# Mutating a minibinder against a Panagrolaimus phospholipase C

The target was phosphoinositide phospholipase C from Panagrolaimus, and the sequence shown may be a single domain of it.

Target sequence: MVALNYQTPDLPMRLNQGKFLANGGCGYILKPAYLMDPNFCYKDPETLNGKNFPINLKVEIIAGRHLYRADQSKGICSPSIKVEIIGLPFDDKSFRSTSINSNGLNPLWQETFEFEILCPEMALLRFHVEDGDYVGAKMDPFIGQAIFPIDCLRGGYRSVPLLNQSAEPQELAALLVHLEFQ

Starting binder sequence: GFIEISSDEDILEIRIEVKNEEIYKKLVELFRELRKKLPNHYVIIYRARLKDDDGDDIYEVTVEIYPKN

In silico complex, binder last:
């Protein structure tokens, strides 16, 4: 299915996350060549037949700012970052950073994660911030998230404003990351 | 360091954690050479550099191997 326009009923439309940037001013949505192949199977990377353009994406999680538990009366969080590629089944992958003990104000990670992505035009990058003290506990570990189409990202240092569970902006919460595409 | 091997249906996952950067680099090259020797499989290589509690580097290589039908 055509990947990245507002008229496509497929994966990007159903995810609805991070797509607020997809309506930039260019007006073109290019259909990947492998989607035109009648033998294409989205679960089988062999059916790409070399018509895809893989990338290597390096994500450095540098630091956070103003990360709070949903119930701030419960004290200071110990944040960790789950970095996810959400795409065709063979491109799904996630890593989790270490938790920074009791520091939501300015935690520092300086950890990197590198992904080989076969179909980046069908993929999203998600930053999922969780409280390491609550992972596996009865309390909800969610702190924040941000989701971007891979095609809408540029290399370099980026501030990543975080959204709450309702996808509403959190006023102060953000990550500092570095992205490198190859 | 450790080595963890798991499988789920047709996917073989190999995850290796080491603290030595030179060993890490050799592991990445080993898996790249393995990819050349497995033409009937996709070999997808993921890498991570993490910090331990003391601030020292930990290197992780995760390799996922899929059959080509």
């Amino acid at each position: 299915m055509v990947a990245l326009n507002y008229q496509t009923p497929d994966l990007p439309m159903r995810l609805n996350q991070g797509k607020f940037l997809a309506n930039g001013g260019c007006g073109y949505i290019l259909k990947p060549a492998y989607l035109m192949d009648p033998n294409f199977c989205y679960k089988d990377p062999e059916t790409l037949n070399g018509k895809n353009f893989p990338i290597n994406l390096k994500v450095e999680i540098i630091a956070g700012r103003h990360l709070y538990r949903a119930d701030q009366s419960k004290g200071i969080c110990s944040p960790s970052i789950k970095v996810e590629i959400i795409g065709l089944p063979f491109d799904d992958k996630s890593f989790r950073s270490t938790s920074i003990n009791s520091n939501g104000l300015n935690p520092l990670w300086q950890e990197t994660f590198e992904f080989e992505i076969l179909c980046p035009e069908m993929a999203l990058l998600r930053f999922h911030v969780e409280d390491g003290d609550y992972v596996g506990a009865k309390m909800d570990p969610f702190i924040g998230q941000a989701i971007f189409p891979i095609d809408c990202l540029r290399g370099g240092y980026r501030s990543v404003p975080l959204l709450n569970q309702s996808a509403e902006p959190q006023e102060l919460a953000a990550l500092l990351v570095h992205l490198e595409f190859q | 360091g450790f080595i963890e091997i798991s499988s789920d249906e047709d996917i073989l996952e190999i995850r290796i954690e080491v603290k030595n950067e030179e060993i890490y680099k050799k592991l990445v090259e080993l898996f790249r050479e393995l990819r050349k020797k497995l033409p009937n499989h996709y070999v997808i290589i993921y890498r991570a550099r993490l910090k331990d509690d003391d601030g020292d580097d930990i290197y992780e290589v995760t390799v996922e191997i899929y059959p080509k039908n």

Every structure and every effect described here came from a computational prediction of the interface, not from measurement.

## Strands 3 and 4 and the C-terminal tail

Step 1 introduced R49S into strand 3 of the starting binder, which served as the reference. The predicted binding call was a large loss. R49 had formed a backbone-to-backbone hydrogen bond with target T112, and with serine the binder could no longer be placed reliably on the target. Serine has the same backbone groups, so that contact alone did not explain the result.

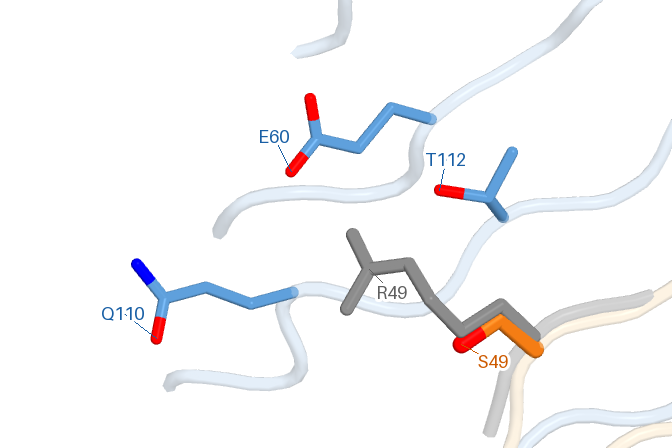
R49S with target E60, Q110 and T112, showing the old side chain in gray, the new one in orange and the target's residues in blue. In every panel, a dashed line is a polar contact in that particular model; the discussion ignores those that don't recur across predictions.

Step 2 tried Y66I in strand 4, and modelled binding strength seemed about level with the reference. Y66 had rested against target F90, whereas isoleucine only grazed F90 and P45. Binder Y42 also lost its packing and hydrogen bond with target E46. A smaller hydrophobic side chain was apparently tolerated here, but it brought no clear benefit and was not kept.

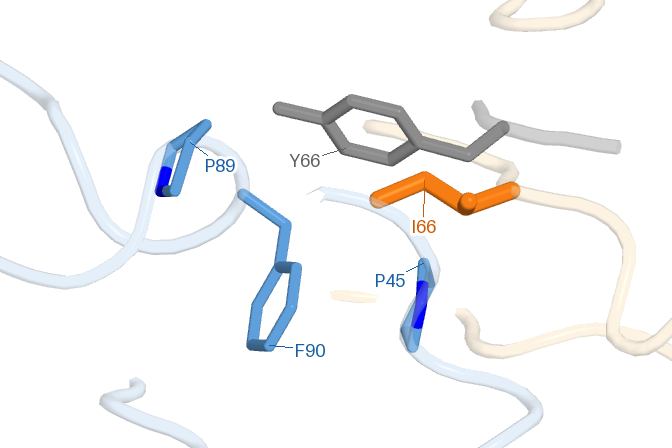
Y66I beside target P45, P89 and F90.

Step 3, R47Y in strand 3, went down as a large predicted regression from the reference. R47 had engaged target E114 through backbone pairing, packing and a salt bridge, while the tyrosine variant had no dependable bound arrangement. Tyrosine cannot offer a positive charge to a glutamate, which plausibly contributed to the drop.

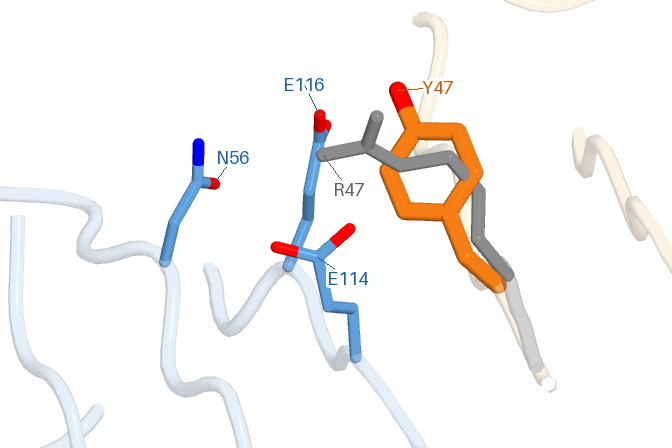
R47Y near target N56, E114 and E116.

Step 4 placed N69Y at the binder's C terminus, where it was predicted to weaken the interaction. The backbone of N69 had hydrogen-bonded to target E46. Tyrosine lay against E46 without that bond, and binder Y42 lost its own bond to the E46 backbone. Ring packing seemed a poor exchange for these polar contacts, and N69 stayed.

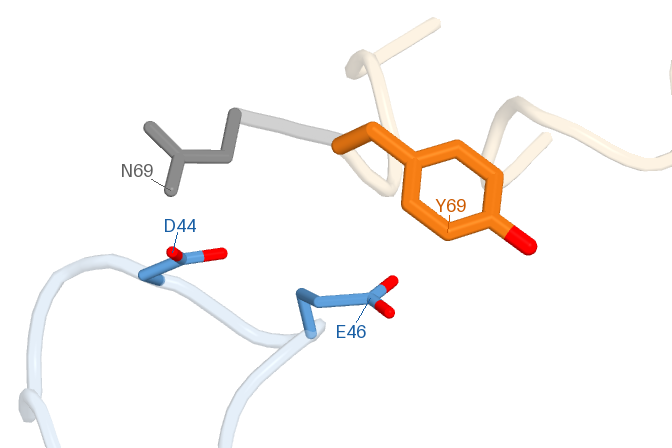
N69Y with target D44 and E46.

Step 5 reversed a charge in the binder's strand 4 with E60R. The computed call was a large loss of binding. Binder E60 had only brushed target F95, yet the arginine variant gave no trustworthy complex. So light a contact did not account for so large an effect. The glutamate may have helped balance positive charges on the binder's own sheet, and it was retained.

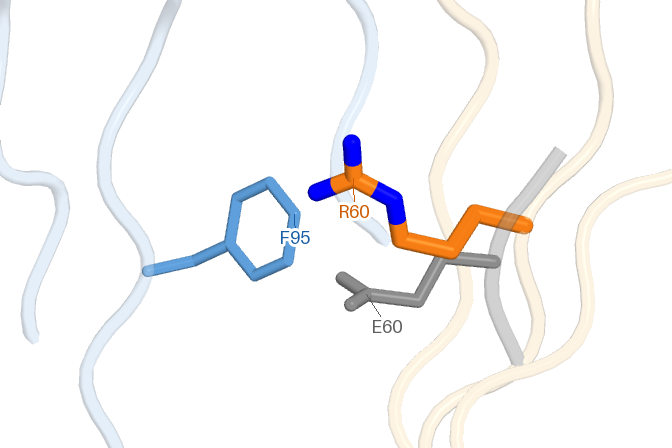
Binder mutation E60R next to target F95.

Step 6 made R47K in strand 3, and predicted binding strength was higher than for the reference. Lysine preserved the backbone pairing, packing and salt bridge that arginine had made with target E114, so the contacts did not reveal why it did better. Read alongside R47Y, the result suggested that this position needed a positive charge, with the smaller amino group perhaps fitting E114 more easily. The R47K variant became the reference.

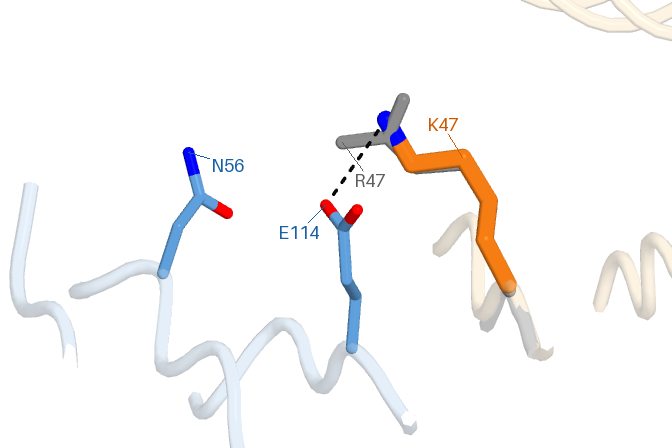
R47K alongside target N56 and E114.

## The binder's interface tyrosines

Step 7, Y66H in strand 4, registered as a predicted regression. In the current reference, Y66 had both packed against target F90 and hydrogen-bonded to its backbone, while histidine held no lasting target contact. Binder Y42 and N69 also lost their hydrogen bonds to target P45 and E46, respectively. Salt bridges appeared from binder E64 to target K93 and from binder K68 to target E46, but did not compensate.

Isoleucine had been tolerated here, although in an earlier reference, so hydrophobic character may have mattered more than having a ring. Y66 was kept.

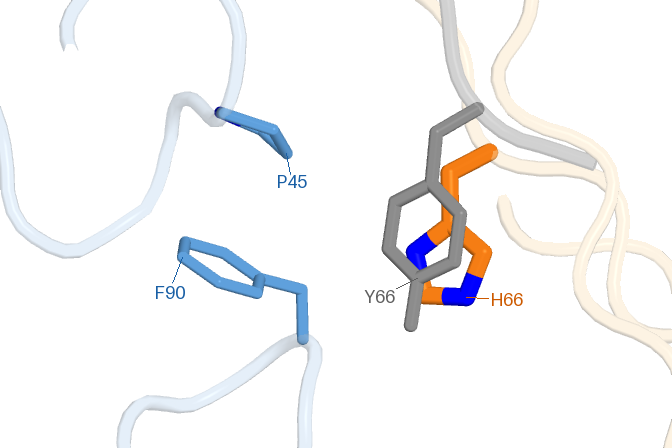
Y66H facing target P45 and F90.

Step 8 tested Y42N in strand 3. The thing to know about this mutation was that it weakened the modelled interaction. Y42 had lain against target P45 and E46 and hydrogen-bonded to the P45 backbone, but asparagine scarcely reached P45. Binder A48, Y66 and N69 also lost contacts with target F95, F90 and E46, respectively.

Binder R49 picked up a salt bridge with the target's E60 and further contact with T112, without making up the difference. The reach of tyrosine probably helped seat the binder against the short target helix carrying P45, and the mutation was dropped.

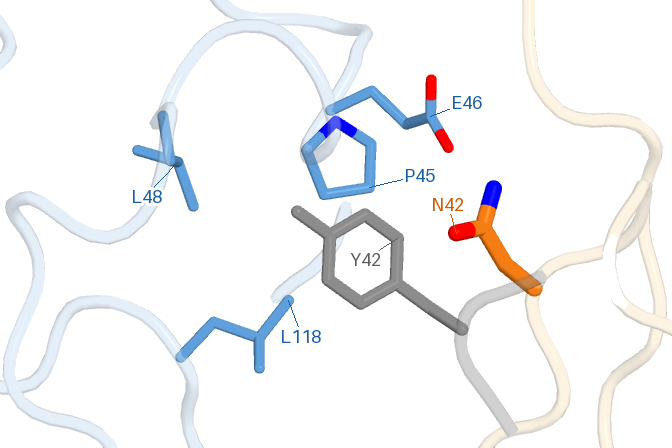
Y42N among target P45, E46, L48 and L118.

Step 9 made the same substitution farther along strand 3, Y46N, and the predicted binding call was a gain. Y46 had packed against target K93, F95 and F115. Asparagine kept the F95 contact and added a hydrogen bond to the backbone of target E116, while binder E64 regained its salt bridge with target K93.

A short amide able to bond to the target's strand seemed to suit this site better than a bulky ring. The same substitution had thus produced opposite effects at positions 42 and 46, removing a hydrogen bond at one and creating one at the other. The reference now carried Y46N+R47K.

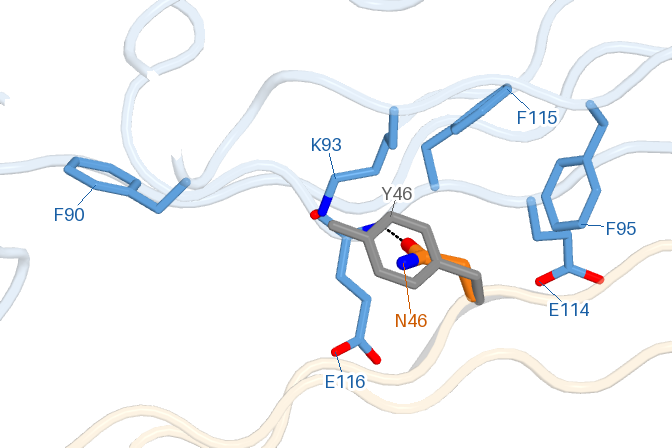
Y46N with target F90, K93, F95, E114, F115 and E116.

## The paired strand and the binder's loops

Step 10 put D10Y into a binder loop, and expected binding strength stayed about level with the reference. Neither aspartate nor tyrosine made a persistent contact with the target, so the added ring presumably had nothing to work against. The mutation was not carried forward.

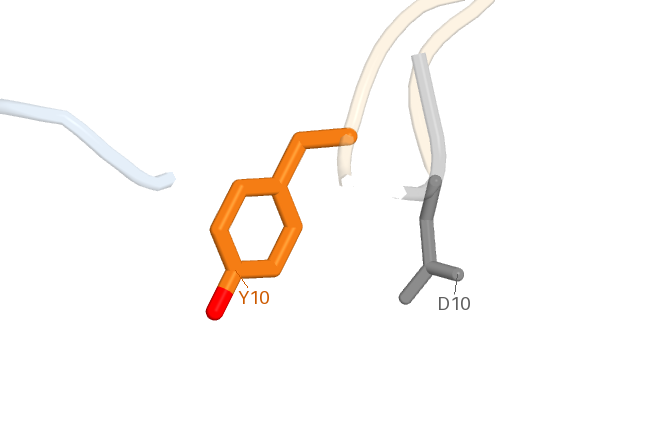
D10Y, with no target residue near enough to be drawn.

Step 11, I45L in strand 3, came out as essentially no predicted change. Both residues hydrogen-bonded to target E116 through their backbone, which probably explained why the side chains were interchangeable. Binder N46 gained packing against target K93 without a clear benefit, and the reference kept I45.

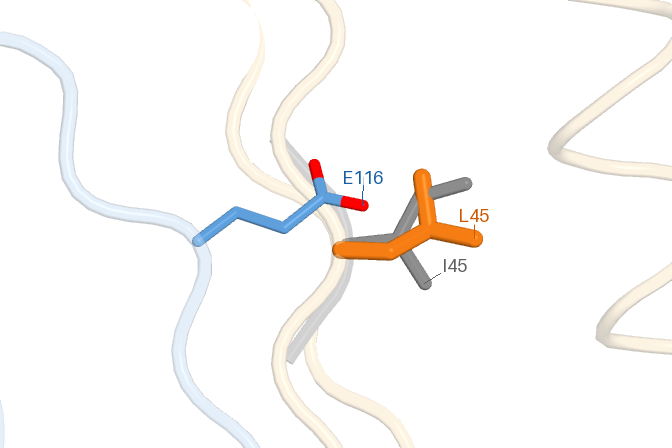
I45L beside target E116.

Step 12 tried L50M in strand 3, which was predicted to strengthen the interaction. Methionine packed against target E111 and F113, as leucine had, and binder N46 gained packing against target K93. That same N46 contact had appeared with I45L to no effect, so it was unlikely to be the whole explanation. The longer, unbranched side chain may have followed the target surface more closely. Y46N+R47K+L50M became the reference.

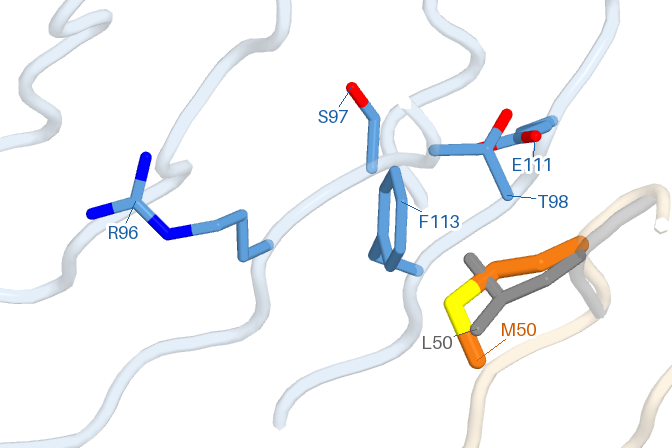
L50M among target R96, S97, T98, E111 and F113.

Step 13 introduced R49Y in strand 3, and the computed binding call was a loss. Tyrosine maintained the backbone pairing with target T112, leaving no obvious missing contact to blame. Both replacements tried here removed a positive charge, so attraction to acidic target residues such as E60 may have mattered. Tyrosine favors strands more than serine does, which might explain its milder penalty, although the references differed. R49 stayed.

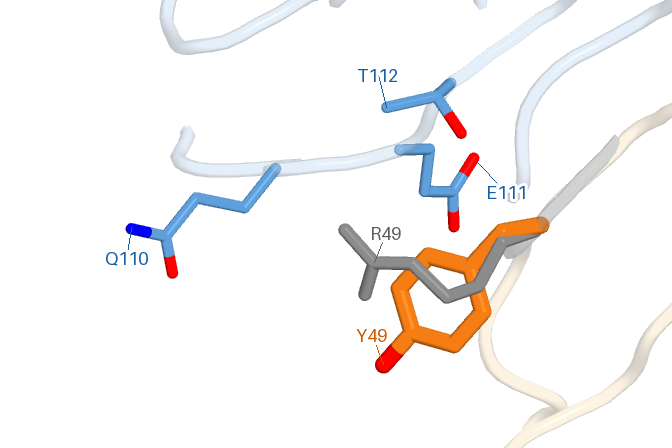
R49Y along target Q110, E111 and T112.

Step 14 reversed a loop charge with D53K, and modelled binding strength seemed much the same as for the reference. Neither side chain engaged the target steadily, and binder N46 lost its packing against target K93 at no evident cost. Unlike position 60 in the binder's sheet, this loop position appeared to accept either charge. The mutation was not adopted.

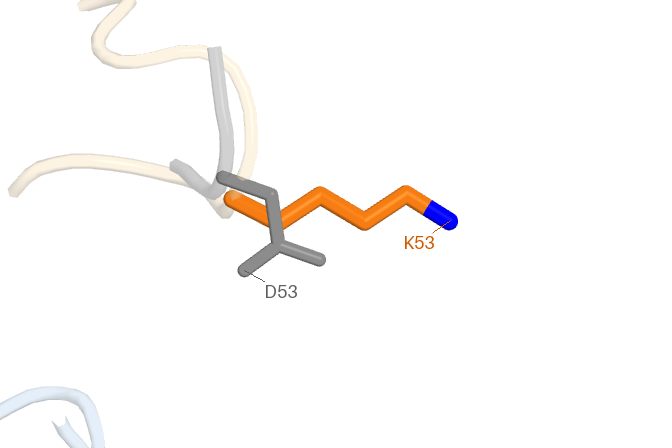
D53K, with no target residue close enough to appear.

Step 15, I44F in strand 3, amounted to no clear predicted change from the reference. Isoleucine had packed against target E116 and L118, whereas phenylalanine kept L118 and traded E116 for F90. Binder Y42 gave up its hydrogen bond to target P45 and its packing against L118, instead bonding to and leaning on target E46. Binder K68 also met E46, while binder N46 lost its packing against target K93. The gains and losses seemed to cancel, and I44 remained.

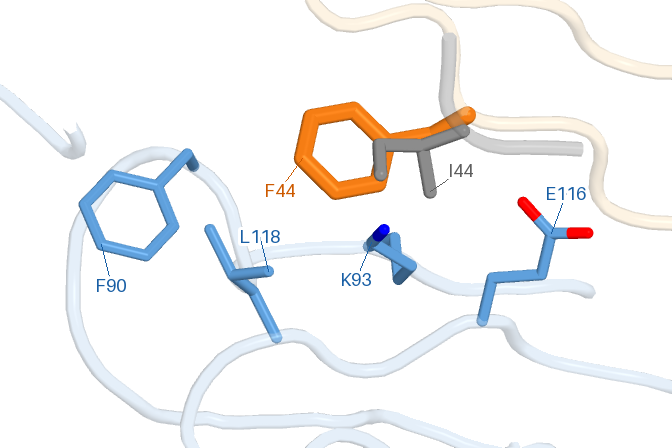
I44F with target F90, K93, E116 and L118.

## The interface as a whole

The best design was Y46N+R47K+L50M. It was predicted to bind far better than the starting binder, and its interface was modelled with confidence.

Final binder sequence: GFIEISSDEDILEIRIEVKNEEIYKKLVELFRELRKKLPNHYVIINKARMKDDDGDDIYEVTVEIYPKN

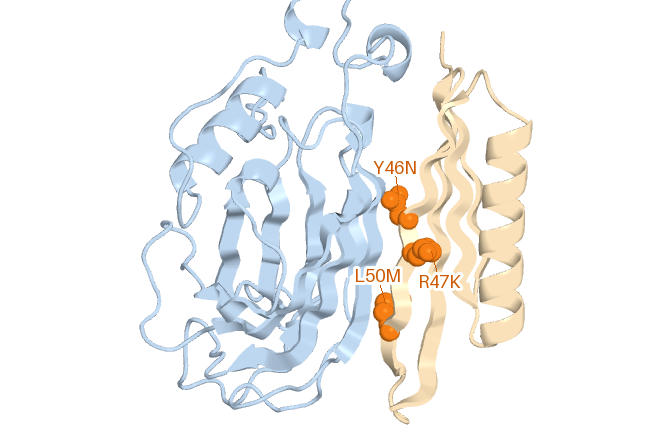
The whole final complex, with the target in pale blue, the binder in pale orange and the side chains that differ from the start as orange spheres.

The predictions favored a binder whose strand 3 ran along target residues E111 to E116, held by backbone hydrogen bonds from binder I45, K47, R49 and K51. Along that strand, they preferred a small amide at 46 to reach the target E116 backbone, and a positive charge at 47 to pair with target E114, with lysine ahead of arginine. Arginine did best of the residues tried at 49, and a flexible hydrophobic methionine at 50 suited target E111 and F113.

Around the strand, the models favored tyrosine at 42 against target P45, tyrosine or isoleucine at 66 near target F90, asparagine at 69 by target E46, and glutamate at binder position 60. Binder A48 packed against target F95 and F113, and binder R35 and E64 formed salt bridges with target E116 and K93, though these positions were never varied.

The changes to avoid, according to the predictions, were above all serine at 49, tyrosine at 47 and arginine at 60, followed by asparagine at 42, histidine at 66 and tyrosine at 49 or 69. Hydrophobic swaps at 44 and 45, and loop mutations at 10 and 53, offered no clear predicted advantage.